# Shaping a nanobody against a DUF4357 protein

The target is a DUF4357 domain-containing protein from Pseudomonadota: MKKQSILHCDIKGLKARGYLVPNGFLVLKGSEAVHAERPSVKKWPWPRNMRQKLLEDGALIDKDVRLEFTEDVEFSSPSAAAAVIHGGHTNGLTAWKDWKGKTLKDMGSV

The starting nanobody, numbered sequentially along its chain, is: QVQLVETGGGLVQPGGSLRLSCTASGFINPNFARTWYRQAPGKQRELVAVIGMSTGRTNYTDSVRGRFTISRDNTKNMVYLQMNSLKPEDTAVYYCNVALSGSWGQGTQVTVSS

Computed backbone of the complex, before any changes:
């Protein structure tokens, strides 16, 4: 398996994987997301709204203690992807890391 | 409170067919996806199929794609799983679920053997 461009997002023992793509960020099938949303969604509801849309589409399913992607999903940015996974507003430049733990911010990516 | 009831399981020969039904009652989000899972003895529960209730979009685990069809009846709040070309490895208890319901039914046993 090639190691290039795979990025990881770990939160509370959950694992998500994805890649930068020309128009955003692709989260891979089998990636996990937190079940509970952060309080910040009351002020910044986009992550809740997107998670609800994905649950309505079946692209995200409920596995009791976590959510799981049933297909690859393209987001508009690494921050948008991270927000869905974390259940609230998240800085994608620091949330997504390569296998060495180097963040997108460390790589100079936007 | 959400209540889920799975029916339609049974014993069938390899190559046969079964149609599973799921009734959901209680307070549920009518738009949230419905899912079929299955669990064989000694194995973890695995995804079988999912359907978006508002969009009708479907997805399947690879091992059943082309053989199983998930469908819905929104007016009756029912979901179905048509299972064709059944194989011994499809033997399991089948469960339906509504996303974020927090509830599981008893499931329905499907046994495929000659």

Every structure and every effect on binding described here comes from computation, not from experiment.

## The binder loops at the target's helix and strand

Design 1. Binder F32 in CDR1 rests on Q52 and E56 of a target helix, while binder G52 in CDR2 grazes target E56 and D57. What does F32H+G52Q do?

Prediction: The pair is predicted to be very harmful, and the starting design remains the parent. No reliable bound arrangement emerges. Glutamine may crowd the helix where glycine fits, or histidine may be a poor substitute for phenylalanine.

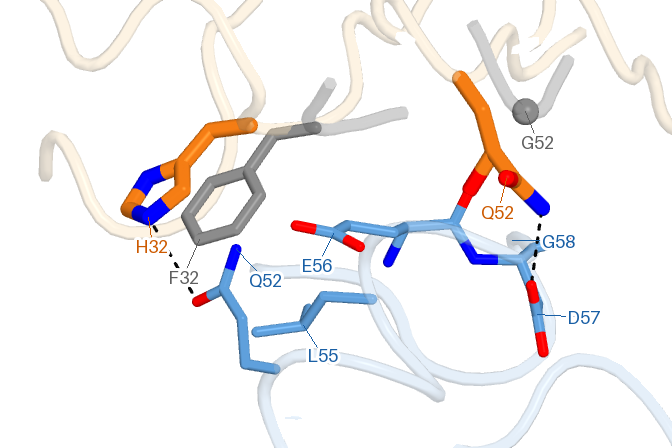
Binder G52Q+F32H beside target Q52, L55, E56 and D57, with old side chains gray, new ones orange and target residues blue. These views use one predicted model apiece and draw its polar contacts as dashes; a bond that most other predictions lack is treated as absent in the text.

Design 2. Binder N31 in CDR1 lies against target E56. Binder L100 in CDR3 touches target L55 and strand residue D62, and its backbone hydrogen-bonds to that aspartate. How does N31D+L100F fare?

Prediction: Predicted affinity falls steeply, and the binder finds no convincing placement. Aspartate would put a negative charge beside target E56, and phenylalanine may be too bulky for the leucine's site. Either could be responsible.

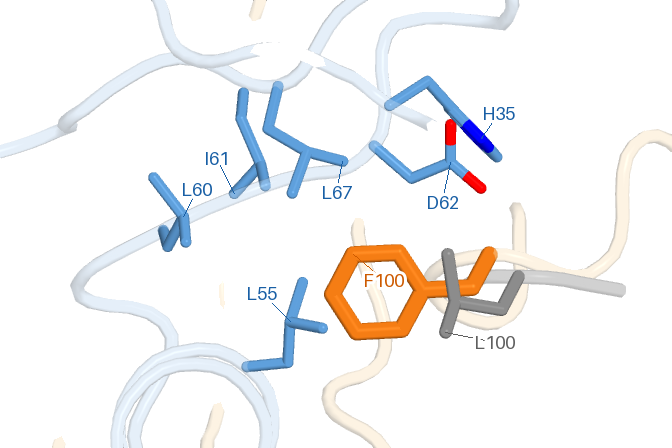
Binder L100F laid onto the parent's pose, near target H35, L55, D62 and L67.

Design 3. Binder F32 covers target Q52 and E56, and binder L100 sits against target L55 and D62. What follows from F32L+L100S?

Prediction: This design is inferior by the score. Binder L32 now meets target L55, while binder S100 only brushes target D62. Two framework contacts also disappear, binder Y37 with target I61 and binder W104 with target D64. Losing the nonpolar bulk at position 100 may loosen that side of the interface.

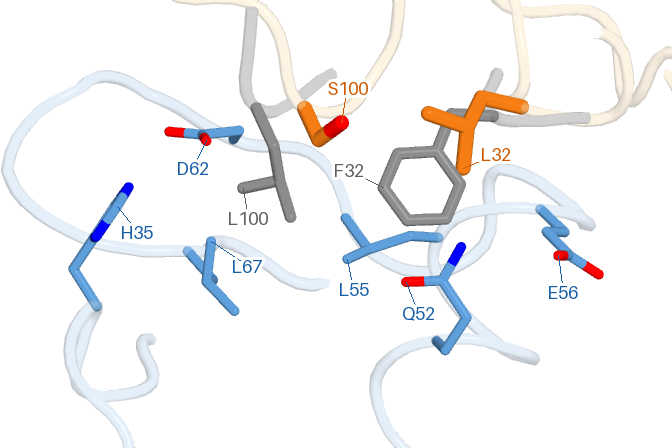
Binder F32L+L100S with target Q52, L55, E56 and D62.

Design 4. Binder A33 in CDR1 shares a backbone hydrogen bond with target L55. Binder L100 contacts target L55 and D62, and its neighbor S101 has no stable partner. What is the effect of A33N+L100N+S101E?

Prediction: The design is predicted to bind much worse, with no dependable complex to inspect. Plausibly, the asparagines suit the nonpolar target L55 poorly, or the glutamate is repelled by target D62 and D64.

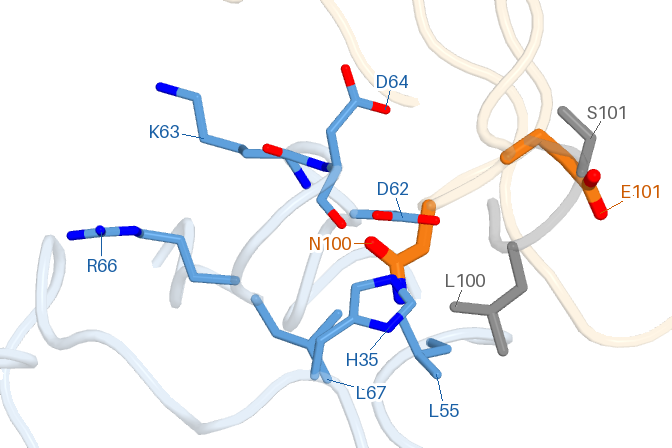
Binder L100N+S101E placed on the parent's pose, near target L55, D62, K63 and D64.

Design 5. Binder N31 leans on target E56, and binder G52 lies just within reach of target E56 and D57. How does N31H+G52Y compare with the parent?

Prediction: It is far inferior by the score, and its position on the target is uncertain. As in design 1, a large side chain replaces the glycine, which suggests limited room there, although the histidine could also contribute.

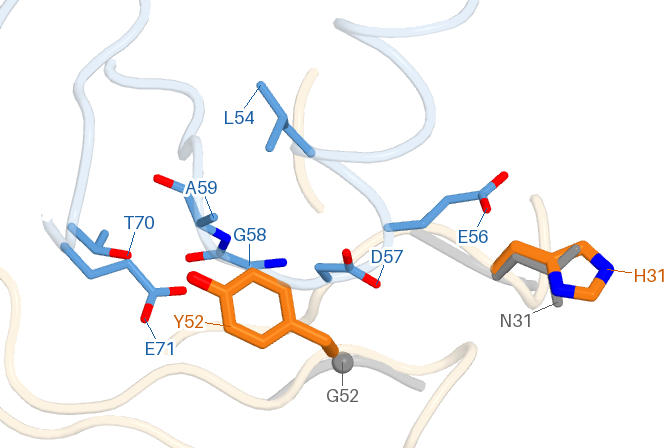
Binder G52Y+N31H overlaid on the parent's pose, beside target E56, D57 and G58.

Design 6. Binder A33 bonds to the backbone of target L55, binder T55 in CDR2 skims target D57, and binder L100 touches target L55 and D62. What happens with A33Y+T55I+L100E?

Prediction: Predicted affinity falls sharply, leaving no trustworthy pose. Tyrosine may not fit where the two backbones approach closely, and glutamate would bring a like charge toward target D62. The three changes cannot be judged separately.

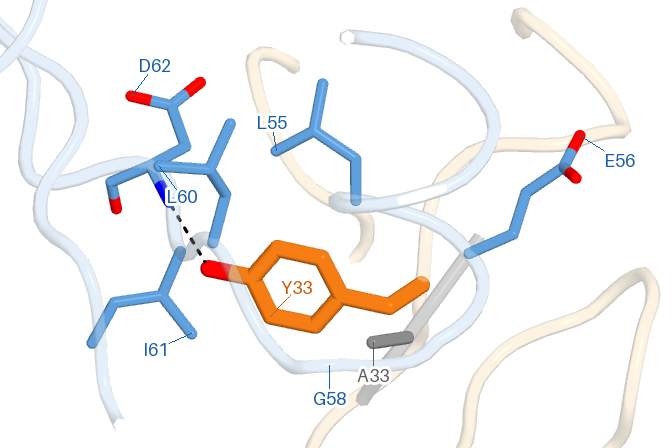
Binder A33Y near target L55, E56, G58 and I61.

Design 7. Binder G52 lightly touches target E56 and D57, while binder L100 rests on target L55 and D62. What does G52A+L100F give?

Prediction: The combination is predicted to be strongly harmful, so the parent is still the starting design. No clear binding mode appears. Design 2 shares both L100F and this outcome, which casts suspicion on the aromatic ring without isolating it.

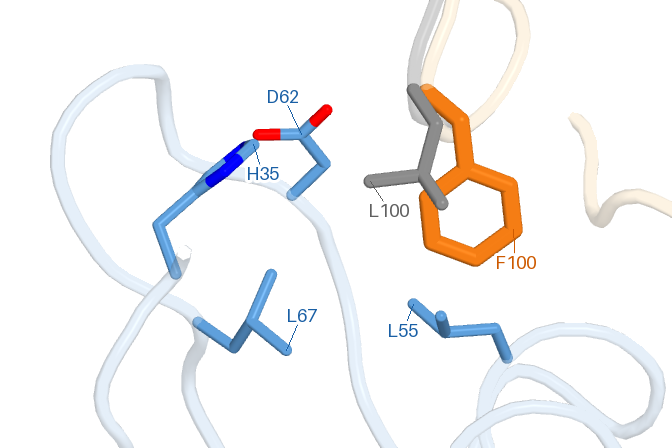
Binder L100F set onto the parent's pose, among target H35, L55, D62 and L67.

## Around target L55, E56 and D57

Design 8. Binder S54 in CDR2 makes no lasting contact with the target. What is the effect of S54L alone?

Prediction: The change is predicted to be helpful, and this design becomes the parent. Binder L54 just reaches target E56. The longer side chain may cover a little more of the interface rim, but so light a contact hardly explains the gain.

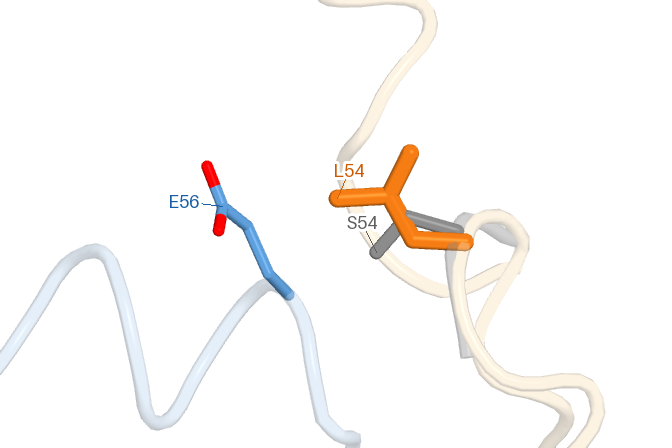
Binder S54L beside target E56.

Design 9. In this parent, binder F32 lies across target Q52, L55 and E56. How does F32L fare by itself?

Prediction: Predicted affinity is essentially unchanged, and the parent keeps F32. Binder L32 retains only the contact with target L55, so the ring's wider reach seems dispensable. This points to L100S as the likelier cause of the loss in design 3, though the parents differ.

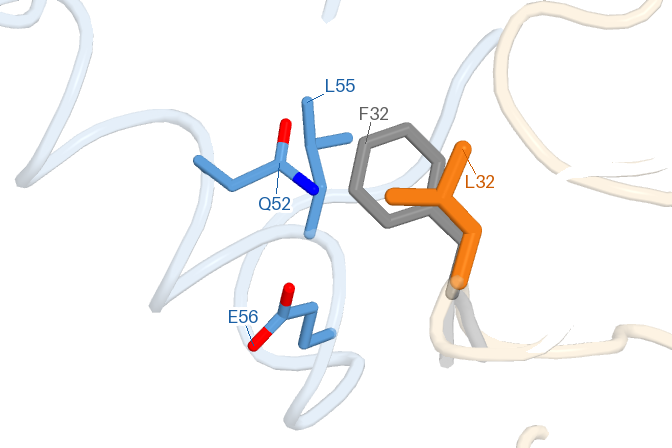
Binder F32L with target Q52, L55 and E56.

Design 10. Binder G52 grazes target E56 and D57, and binder A99 in CDR3 has only glancing contact with target L55 and D62. What comes of G52A+A99P?

Prediction: Predicted affinity rises, and both changes join S54L in the parent. Binder A52 now presses on target D57, and binder P99 on target L55. Each small nonpolar addition may fill a gap, and proline may also stiffen CDR3, but neither can be credited alone. Alanine is evidently acceptable at position 52 here, adding to the suspicion of L100F in design 7.

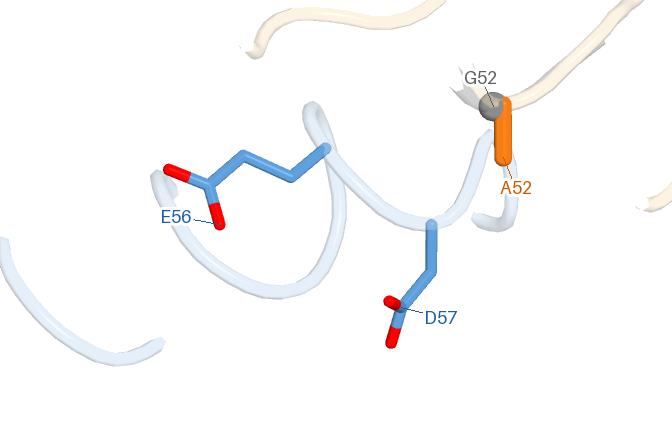
Binder G52A next to target E56 and D57.

Design 11. In CDR1, binder N31 touches target E56, binder A33 bonds to the backbone of target L55, and binder T35 meets target I61. What does N31D+A33G+T35S do?

Prediction: The design is predicted to bind far worse and settles into no reliable pose. Repulsion between the new aspartate and target E56 is again possible. The other two changes each remove a methyl group, which could cost packing or loosen the loop.

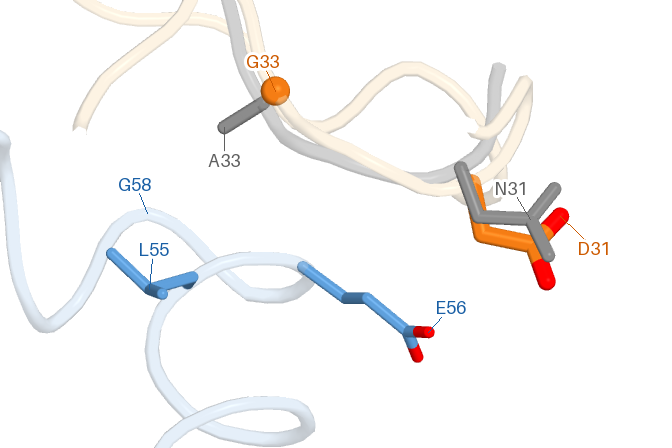
Binder A33G+N31D laid onto the parent's pose, near target L55, E56 and G58.

Design 12. Binder A33 has its backbone bond to target L55, while in CDR2 binder L54 brushes target E56 and binder N59 brushes target T70. How does A33G+L54Q+N59F compare?

Prediction: It is greatly inferior by the score. Binder G33 loses the backbone bond, binder Q54 has no steady partner, binder T35 and Y37 leave target I61, and binder A52 leaves target D57. There are gains too: binder F59 lies on target I61 and T70, binder N29 hydrogen-bonds to target E56, and binder Y37 and L47 reach target D64 and K63, respectively. The binder seems to shift into a fit whose new contacts do not repay the losses.

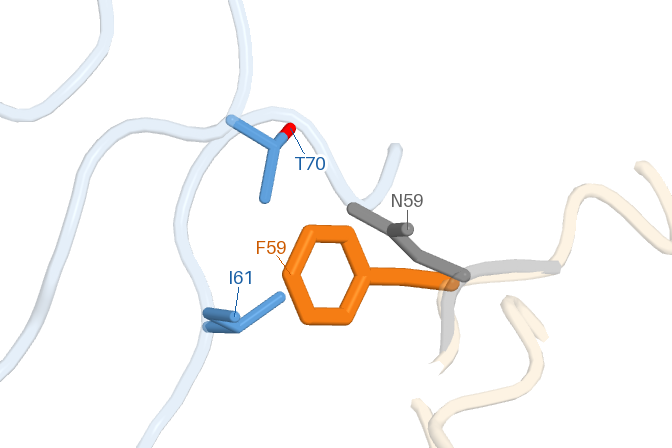
Binder N59F beside target I61 and T70, with the parent laid onto the new pose.

Design 13. Binder P99 sits against target L55. What is the result of P99R?

Prediction: This single change is predicted to be very harmful, and proline stays. With no credible complex, the reason can only be inferred: a long, charged side chain probably fits badly in a space beside target L55 that accepts alanine or proline.

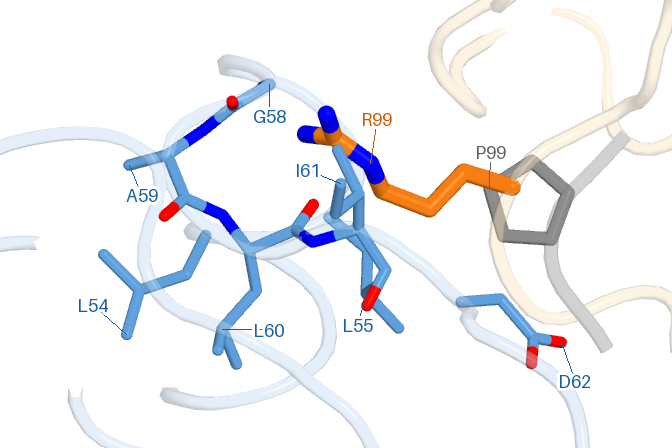
Binder P99R placed on the parent's pose, near target L55, I61 and D62.

## The helix face and neighboring loop positions

Design 14. Binder F32 spans target Q52, L55 and E56, while binder T55 has no steady contact in this parent. What does F32N+T55N do?

Prediction: Predicted affinity falls, and the parent stands. Binder N32 hydrogen-bonds to target Q52, but binder N55 finds no stable partner. In this setting, the new bond apparently does not make up for the ring's lost packing.

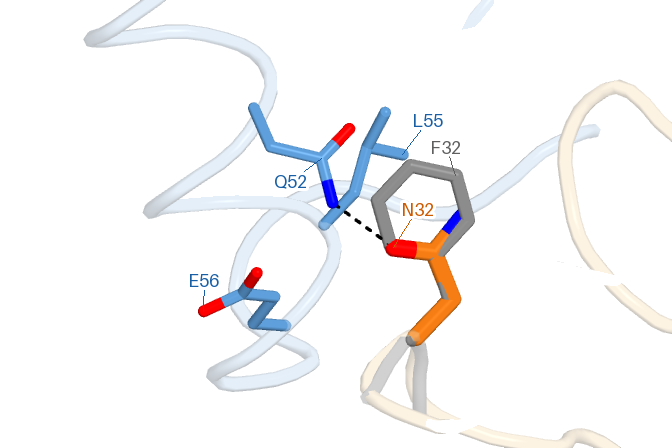
Binder F32N beside target Q52, L55 and E56.

Design 15. Binder I28 in CDR1, like binder T55, has no lasting target contact, and binder F32 covers target Q52, L55 and E56. How does I28T+F32N+T55N fare?

Prediction: It is superior by the score and becomes the parent. Binder N32 again bonds to target Q52, and binder N55 now bonds to the backbone of target D57. Binder Y37, L47 and V50 gain contacts with target D64, K63 and I61, respectively. Meanwhile binder A33 loses its backbone bond, and binder T35 and Y37 come away from target I61.

Only I28T separates this from design 14, so it makes the difference alongside the two asparagines. Yet binder T28 has no steady target contact to explain this. It may act indirectly, altering CDR1 so that the binder seats differently.

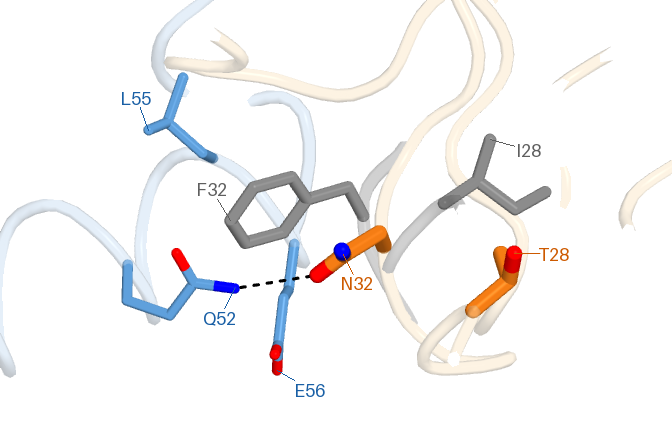
Binder F32N+I28T with target Q52, L55 and E56.

Design 16. Binder N31 rests on target E56, which binder L54 also skims. Binder L100 now nestles among target H35, L55 and L67, keeping its backbone bond to target D62. What follows from N31H+L54Q+L100I?

Prediction: The design is predicted to bind much worse, and no well-defined complex forms. Isoleucine branches nearer the backbone than leucine and may fit the site poorly. However, N31H and L54Q each appear in another heavy loss, so the cause stays open.

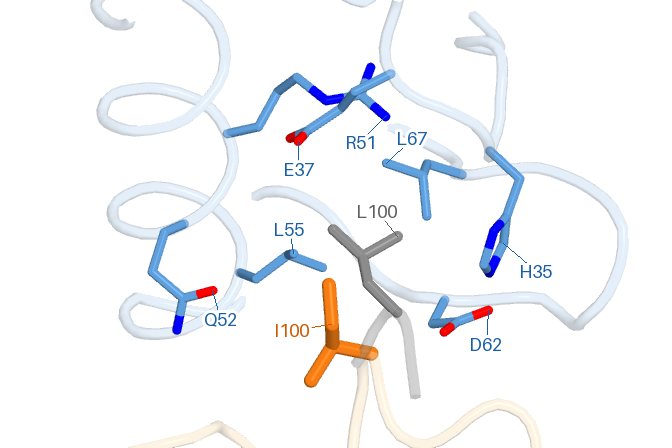
Binder L100I among target H35, L55, D62 and L67.

Design 17. Binder L54 grazes target E56, binder N59 lightly touches target I61 and T70, and binder P99 lies on target L55. What is the effect of L54Y+N59D+P99N?

Prediction: Predicted affinity falls a long way, and the parent is kept. The binder has no dependable placement. A polar residue at position 99 may suit target L55 poorly, echoing P99R, and aspartate adds negative charge near an acidic surface. The tyrosine's part is unknown.

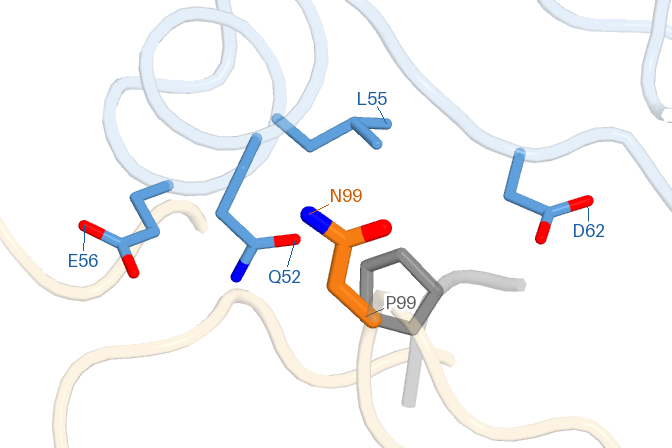
Binder P99N overlaid on the parent's pose, near target Q52, L55, E56 and D62.

## The interface as a whole

The best is design 15, which carries I28T+F32N+G52A+S54L+T55N+A99P and is predicted to bind far better than the start, with a confidently modelled interface: QVQLVETGGGLVQPGGSLRLSCTASGFTNPNNARTWYRQAPGKQRELVAVIAMLNGRTNYTDSVRGRFTISRDNTKNMVYLQMNSLKPEDTAVYYCNVPLSGSWGQGTQVTVSS

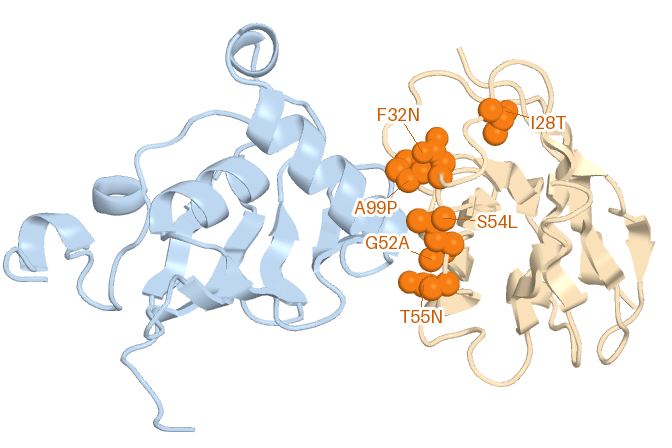
The whole final complex, with the target pale blue, the binder pale orange and side chains that differ from the start as orange spheres.

The predictions favor compact nonpolar side chains around target L55, supplied by binder P99 and L100. The leucine also reaches target H35 and L67 and bonds through its backbone to target D62. Every design that replaces it is inferior by the score, although none replaces it alone.

Along the target helix, the favored combination is a small alanine at binder position 52, leucine at 54, and asparagines at 31, 32 and 55. These asparagines respectively touch target E56, bond to target Q52 and bond to the backbone of target D57. The pair at 32 and 55 is predicted to help only when binder T28 accompanies it.

Binder positions that are never varied carry the rest of the modelled interface. Nonpolar L47 and V50 cover target I61, aromatic Y37 and W104 lie against target D64, and binder Y37 also bonds to the backbone of target D62. Binder R45 and R57 form salt bridges with target D64 and E71, respectively.

The clearest thing to avoid is arginine at binder position 99. On the weaker evidence of combined changes, the predictions also disfavor large side chains at binder position 52, replacing binder N31 or A33, and adding acidic residues opposite this already acidic surface.